# Mutating a minibinder against a Maricaulis DUF2794 protein

The starting design is a 68-residue minibinder that lays a loop and its third helix against a DUF2794 domain-containing protein from Maricaulis.

Target sequence (possibly one domain of the protein): MWTRQELDAILSLYGQFVARGEWKDYAIDGLRDTAVFSIFRRHSEMPMFTVVKTPADAHRQGMYKVVALGGQILKRGHDLKQVLRIFDKKRFNVID

Starting binder: SRAVERFRAAVERMPRSRLRRAARAVSRYLGIPPPPEGVSARALRSLLLYLYEESDDGRVRRILESFA

Predicted complex (target, then binder):
């Protein structure tokens, strides 16, 4: 479901945020025709973010998206690395 | 499948150090970053189970089974 290159991109990003103390845990799942990488701020909470790959969406809005707690789509697109750039800087506020 | 069920049971029984070693070995084979030191046993199990179930590369399964 996730390719080697996709896992490389996600896990490399994840390692940077763990080193900065921002993310505490993750989970990787495959479900039907989707792949999901869940990011946890704390090990016992619901995921703060999920990165979702839906290959069926490749010809529409793109097969990759980042979803926040509560279901809001923060970014979607055709290129995983571009979608993941939402995490590159302080573009989102994690105040609550 | 019986193989997936057996591996799931084995992963549930693996101590954290063995989970980490298996994750590092399969990550090295695949050429991806290994899980960071701070991730939980839950994260390690999810990665190993995901790769075992979803990989069509028989060497991935053989690597993982060598730690079971």
């Amino acid at each position: 479901m996730w390719t080697r290159q996709e896992l490389d991109a996600i896990l490399s990003l994840y390692g940077q945020f763990v080193a900065r103390g921002e993310w505490k845990d993750y989970a990787i799942d495959g479900l039907r025709d989707t792949a999901v990488f869940s990011i946890f701020r704390r090990h016992s909470e619901m995921p703060m973010f999920t990165v979702v790959k839906t290959p069926a969406d490749a010809h529409r809005q793109g097969m990759y998206k980042v979803v926040a707690l509560g279901g809001q789509i923060l970014k979607r697109g055709h290129d995983l690395k571009q979608v993941l750039r939402i995490f590159d800087k302080k573009r989102f506020n994690v105040i609550d | 499948s019986r193989a997936v069920e057996r591996f799931r049971a084995a992963v549930e029984r693996m101590p954290r150090s063995r989970l980490r070693r298996a994750a590092r070995a399969v990550s090295r084979y695949l050429g991806i970053p290994p899980p960071p030191e701070g991730v939980s046993a839950r994260a390690l199990r999810s990665l190993l189970l995901y790769l075992y179930e979803e990989s069509d590369d028989g060497r991935v399964r053989r690597i993982l089974e060598s730690f079971a």

The binder's loop, from I32 to S40, runs along a target helix and reaches the strand residue D25. Helix 3 follows that strand, with binder R42 forming a salt bridge to target D25 and binder Y50 lying against the target's N-terminus.

All structures and binding effects here come from computation, not experiment. Each mutant is made from, and compared with, the best design so far, called the template. Mutations are always in the binder.

## S40H

Problem: Loop residue S40 hydrogen-bonds to target D25 through both backbone and side chain. Should S40H be considered a downgrade?

Solution: No, it is predicted to be essentially a lateral move, and the template stays. The mutant's pose is too uncertain for its contacts to be read.

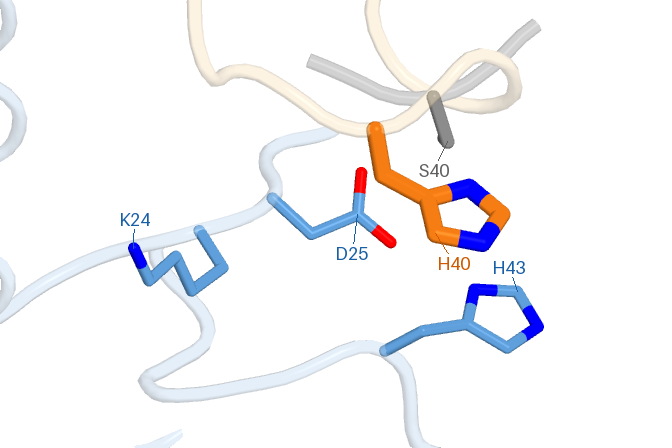
S40H near target K24, D25 and H43, with the old side chain gray, the new one orange and target residues blue. The close-ups each come from a single predicted structure, whose polar contacts are dashed; the discussion ignores those that don't recur across predictions.

## L30M

Problem: L30, in helix 2, makes a backbone hydrogen bond to target R4. True or false: L30M binds less tightly than the template.

Solution: False; it is predicted to bind more tightly and becomes the template. M30 keeps the bond, while binder I32 loses contact with target R4. These contacts do not explain the gain.

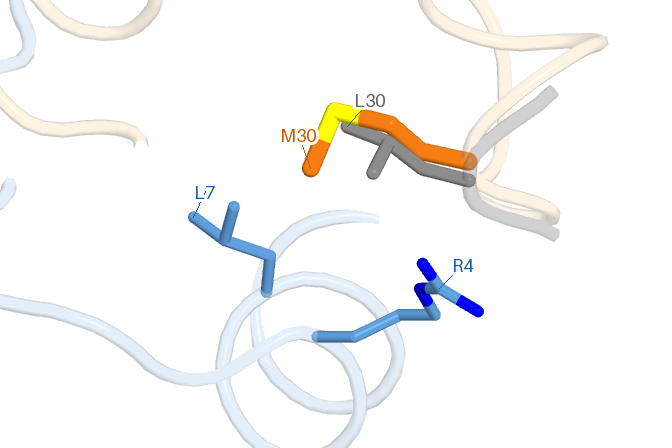
L30M beside target R4 and L7.

## S46F

Problem: S46, in helix 3, hydrogen-bonds to the backbone of target I28. Does S46F weaken the interaction?

Solution: Yes, greatly, in the prediction, and no reliable pose emerges. Phenylalanine lacks the hydroxyl and is probably too bulky for a spot so close to the strand.

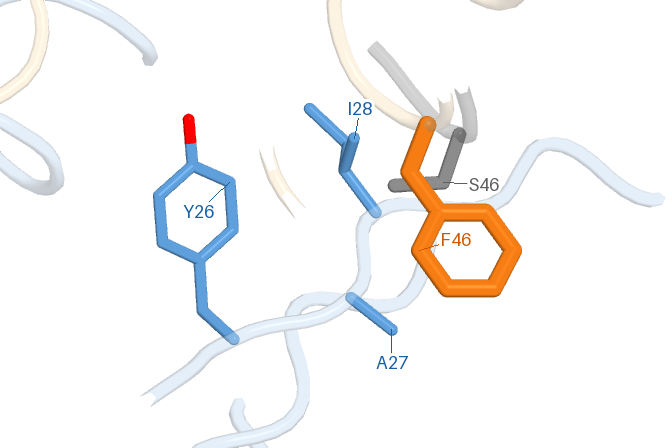
S46F with target Y26, A27 and I28.

## L51Y

Problem: L51, in helix 3, only grazes target L7. Is binding up, down or flat after L51Y?

Solution: Sharply down, by prediction. The binder cannot be placed with confidence, perhaps because the ring needs more room than this position offers.

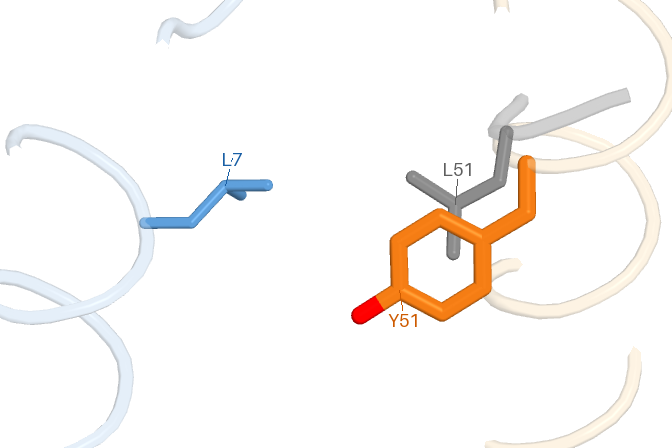
L51Y near target L7.

## E54Y

Problem: E54, in helix 3, rests against target M1. Were the binder to carry E54Y, how would it fare?

Solution: Likely better than the template, which it replaces. Y54 keeps target M1 and adds G30. An aromatic ring plausibly covers methionine and exposed glycine better than a charged carboxylate does.

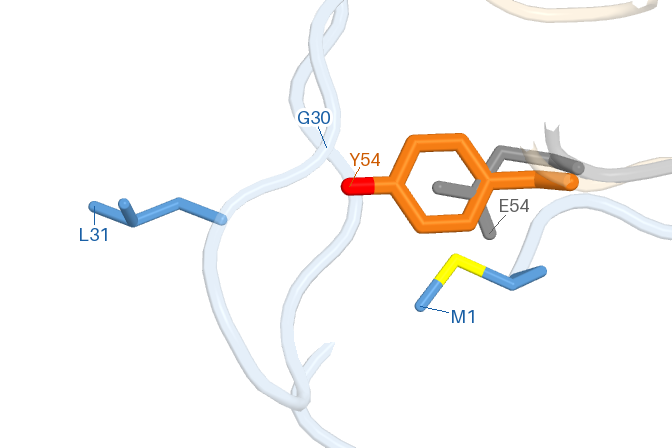
E54Y with target M1, G30 and L31.

## M30L, P33A and Y54H

Problem: M30 brushes target R4 and L7, loop residue P33 sits on target D8, L11 and S12, and Y54 covers target M1 and G30. Do M30L, P33A and Y54H together enhance binding?

Solution: No, predicted binding is about the same, so the template stays. L30 touches target R4, and H54 keeps tyrosine's partners. A33 holds target L11 and S12 and makes a backbone hydrogen bond to D8. Elsewhere the loop gains target G15 and K24 but loses L7 and Y14, so the changes may offset one another.

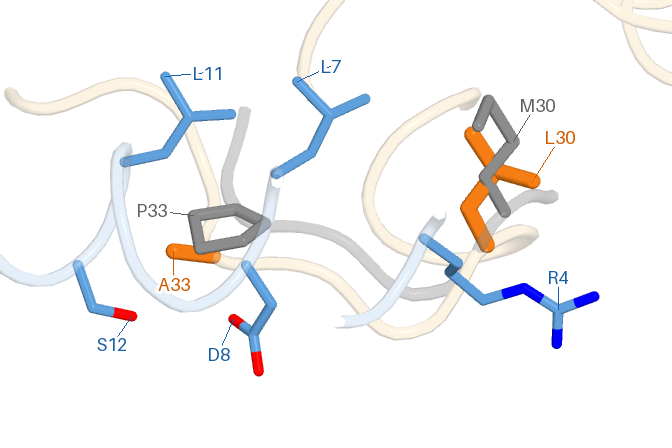
P33A and M30L with target R4, L7, D8, L11 and S12.

## S40H with M30 and Y54

Problem: S40 still makes its hydrogen bonds to target D25. Is S40H a downgrade from this template?

Solution: Yes, a predicted downgrade. H40 forms a backbone-to-backbone hydrogen bond with target K24 and lies against D25 and H43. Binder A43 gains a backbone bond to target D25, but this may not repay the loss of serine's bonds and of binder S46's packing on target I28.

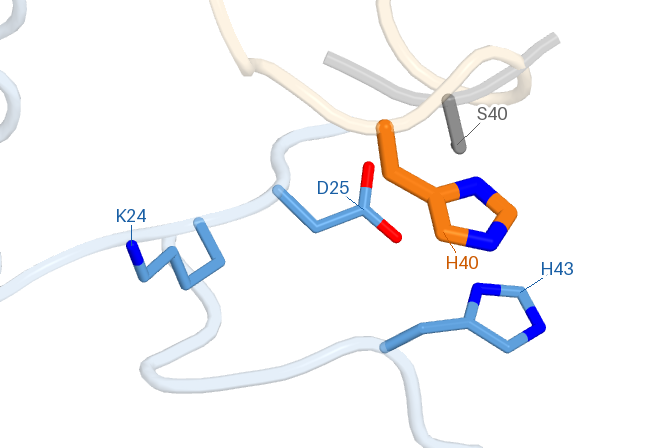
S40H beside target K24, D25 and H43.

## P33N

Problem: P33 lies against D8, L11 and S12 of the target helix. True or false: P33N binds less tightly.

Solution: True, it is predicted to bind much less tightly, with no dependable pose. Since alanine was tolerated among other mutations, the trouble may be a polar amide beside target L11 more than the loss of proline's rigidity.

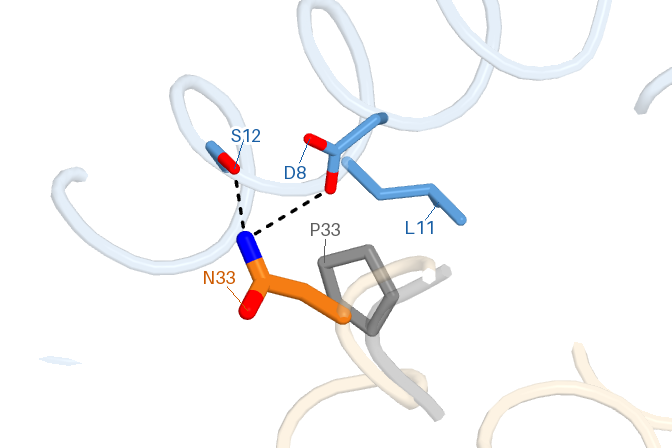
P33N with target D8, L11 and S12.

## L48I, L51N and A68P

Problem: L48 in helix 3 and the terminal A68 make no lasting target contact, and L51 grazes target L7. Do L48I, L51N and A68P weaken the interaction?

Solution: No, the modelled interaction tightens, and all three enter the template. I48 and P68 stay off the target, N51 still grazes target L7, and binder R42 gains target A27. The effect may be indirect, and no single mutation can be credited.

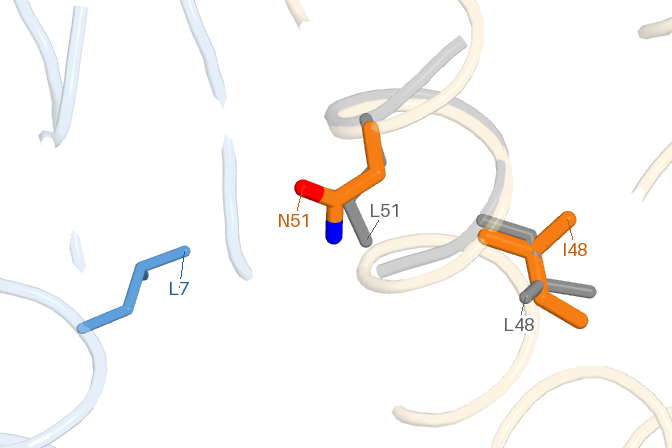
L51N and L48I, with target L7.

## S40H with I48, N51 and P68

Problem: S40 remains hydrogen-bonded to target D25. Up, down or flat: binding after S40H on this template?

Solution: Far down, as computed. H40 bonds to the backbone of target K24, touches D25 and hydrogen-bonds to H43. However, binder R42, S46 and Y50 lose packing on target A27, I28 and M1 respectively, suggesting that helix 3 sits less well.

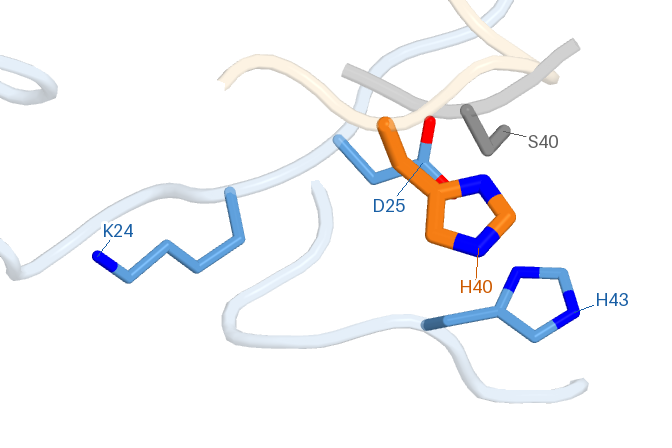
S40H among target K24, D25 and H43.

## L44A

Problem: L44, in helix 3, has no persistent contact with the target. How would a binder carrying L44A fare?

Solution: Likely much worse than the template. A44 also stays off the target, but binder V39 loses target Y26. Leucine may support the loop from within the binder, at least in this sequence.

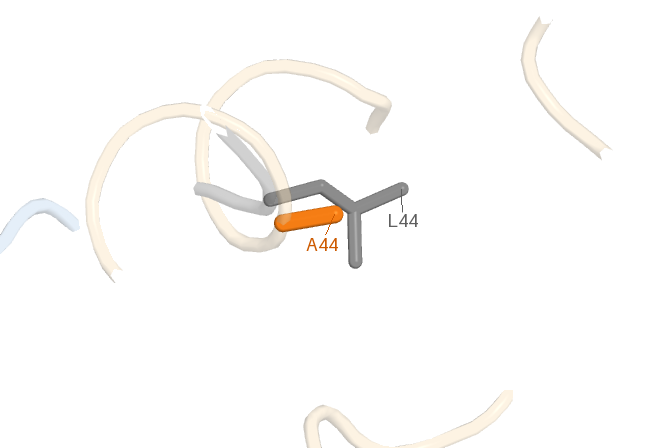
L44A, with no target residue close enough to be drawn.

## I32M

Problem: In this template, loop residue I32 nestles against target D8 and L11. Does I32M enhance binding?

Solution: No, it greatly reduces predicted binding. M32 meets target R4 and L7 instead, and binder R42 loses target A27. Branched isoleucine probably seats the loop more firmly than flexible methionine.

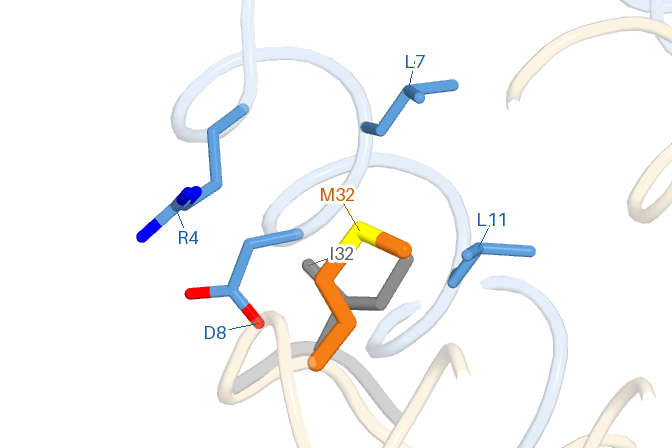
I32M with target R4, L7, D8 and L11.

## P36E, G38D and Y54F

Problem: In the loop, P36 contacts target Y14 and V18, and G38 skims target K24 and H43. Y54 covers target M1 and G30. Should P36E, G38D and Y54F together count as a downgrade?

Solution: Yes, the prediction is a downgrade. All three positions keep their partners, so the contacts do not explain it. Charge beside a hydrophobic patch, altered loop geometry or the missing hydroxyl could each contribute.

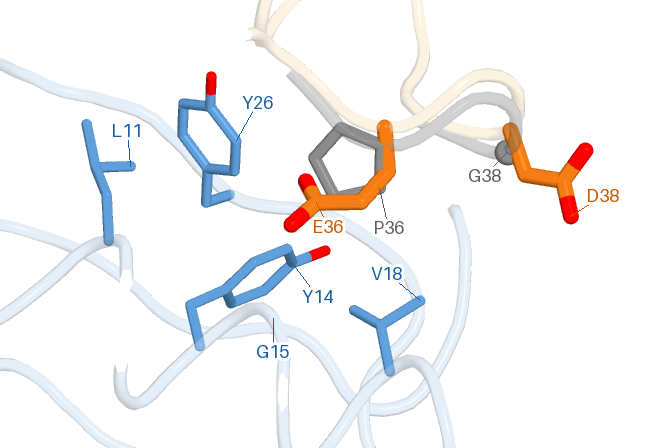
P36E and G38D with target L11, Y14, G15, V18 and Y26.

## V39E, A43R and S46L

Problem: V39 in the loop and A43 in helix 3 both touch target Y26. S46 lies on target A27 and I28, bonding to the latter's backbone. True or false: the V39E, A43R, S46L mutant binds less tightly.

Solution: True, by a wide predicted margin, and its pose is unreliable. Two new charges and extra bulk probably disrupt the close fit along the strand, though their effects cannot be separated.

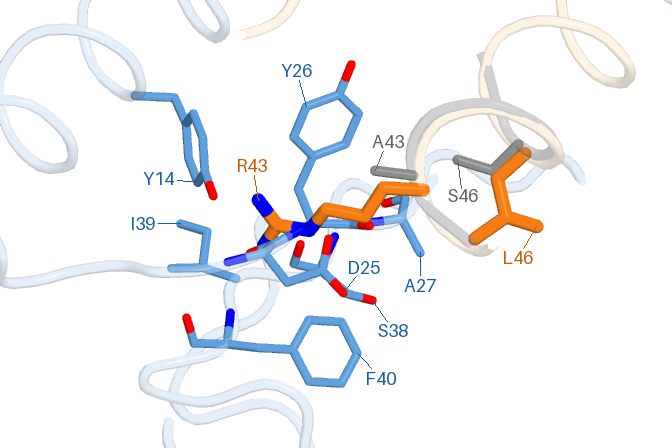
S46L and A43R, with the mutant laid onto the template's pose, near target Y14, D25, Y26, A27 and F40.

## Y50F

Problem: Y50, in helix 3, contacts target M1, W2, I28, D29 and G30, and hydrogen-bonds to the W2 backbone. Does Y50F weaken the interaction?

Solution: Yes, it is expected to weaken it. F50 keeps target M1, W2 and I28 and gains L7, but loses D29, G30 and the hydrogen bond. The hydroxyl likely anchors the ring.

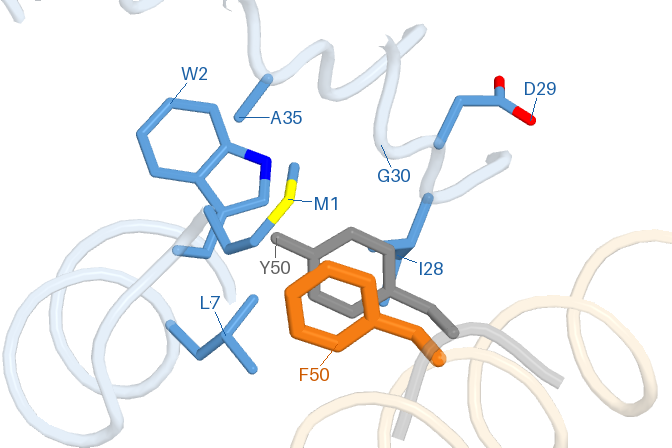
Y50F with target M1, W2, L7, I28, D29, G30 and A35.

## A43Y

Problem: The methyl group of A43 rests on target Y26. Is binding up, down or flat after A43Y?

Solution: Steeply down in the model, which finds no convincing pose. A large ring here probably holds helix 3 away from the strand.

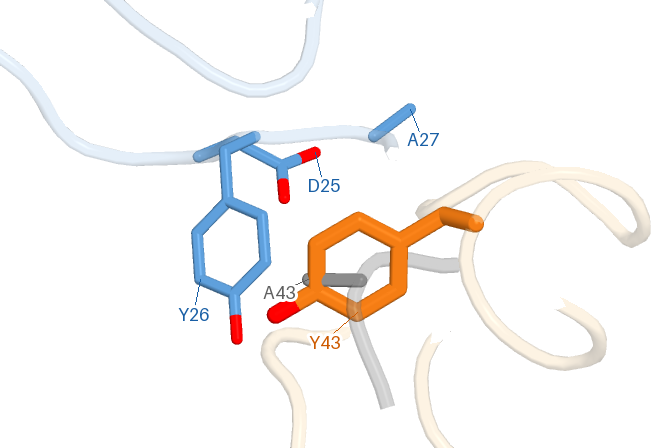
A43Y with target D25, Y26 and A27.

## A43W, S46Y and Y54L

Problem: A43 touches target Y26, S46 meets target A27 and I28, and Y54 covers target M1 and G30. Were the binder to carry A43W, S46Y and Y54L, how would it fare?

Solution: Likely far worse, with no trustworthy pose. Crowding is plausible, since single aromatic mutations at 43 and 46 also fare badly. The effect of Y54L itself is unknown.

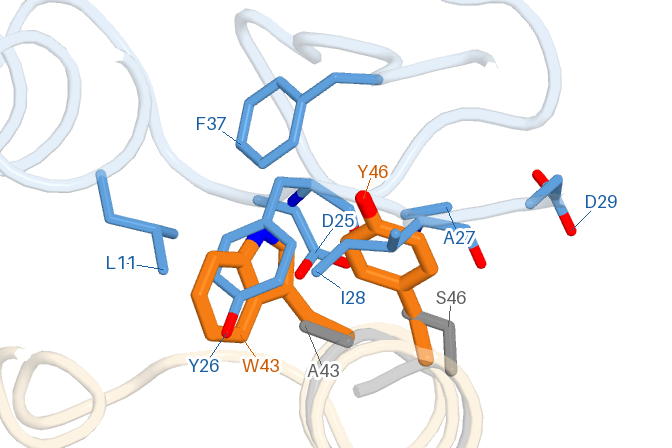
S46Y and A43W, with the mutant laid onto the template's pose, near target L11, D25 through D29, and F37.

## P36A

Problem: P36 sits against target Y14 and V18. Does P36A enhance binding?

Solution: No, predicted binding falls sharply. A36 keeps target V18 but loses Y14. Proline probably supplies both a stiff backbone and enough surface to span the pair.

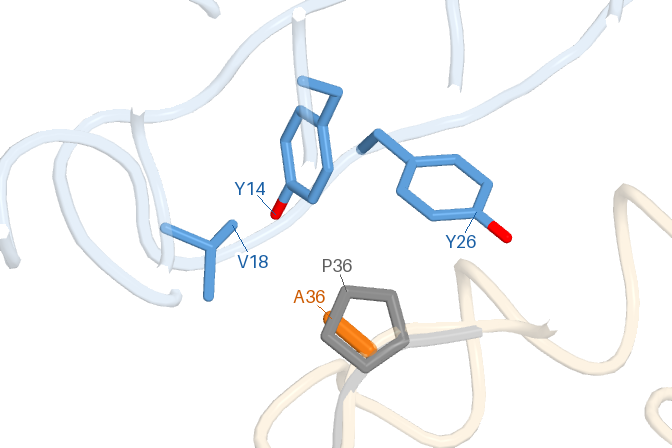
P36A with target Y14, V18 and Y26.

## A9E, S40H and L44A

Problem: A9 in helix 1 and L44 in helix 3 have no lasting target contact, while S40 hydrogen-bonds to target D25. Are A9E, S40H and L44A together a downgrade?

Solution: No, they are a predicted upgrade and give the new template. E9 and A44 stay off the target. H40 bonds to the backbone of target K24 and touches D25 and H43, while binder V39 trades target Y26 for V18, K24 and D25. S40H and L44A each fare far worse alone on the same template, so together they may let the loop resettle. A9E is never tested alone and may also matter.

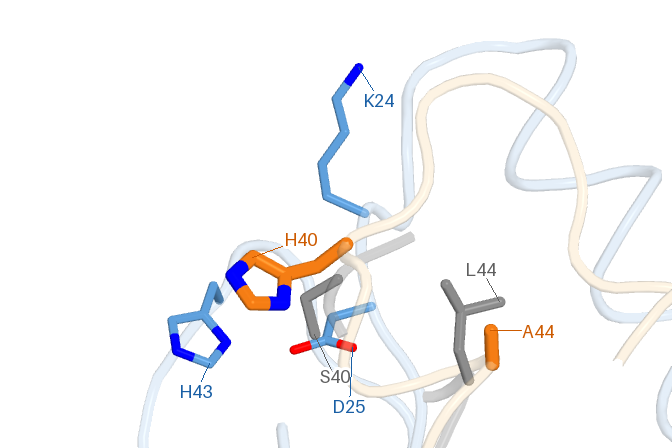
S40H and L44A, with target K24, D25 and H43.

## What this target wants

The best design carries A9E, L30M, S40H, L44A, L48I, L51N, E54Y and A68P. It is predicted to bind far better than the start, with a confidently modelled interface.

Best binder: SRAVERFREAVERMPRSRLRRAARAVSRYMGIPPPPEGVHARAARSLILYNYEYSDDGRVRRILESFP

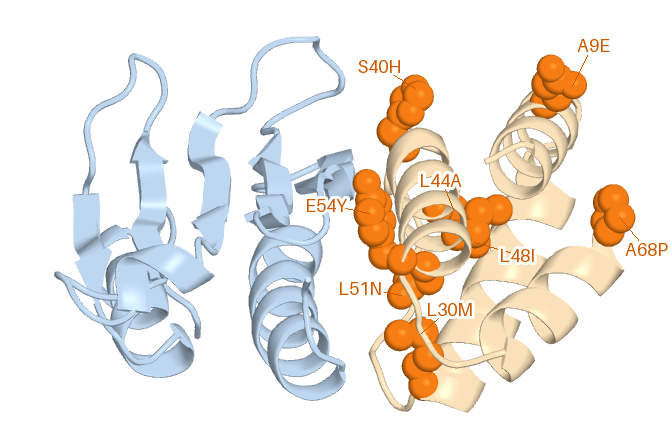
The whole final complex, with the target pale blue, the binder pale orange and side chains that differ from the start as orange spheres.

Along the target helix, the predictions favor compact nonpolar binder residues: I32 against target R4, L7, D8 and L11, P33 against target D8 and L11, and P36 across target Y14 and V18. Methionine is preferred to leucine at binder position 30.

Along the strand, they favor small side chains, with binder A43 on target Y26 and binder S46 bonding to the target I28 backbone. Near the target's N-terminus they favor aromatics with hydroxyls: in the best design, binder Y50 and Y54 bond to the backbones of target W2 and G30 respectively. That design also packs binder L47 on target I28 and has salt bridges from binder R42 to target D25 and binder D57 to target R4, though these binder positions are never mutated.

The predictions discourage bulk at binder positions 43, 46 and 51, methionine at 32, asparagine at 33, alanine at 36 and removal of the Y50 hydroxyl. They favor H40 and A44 only in combination, alongside E9, so each is best judged with the rest of the binder in view.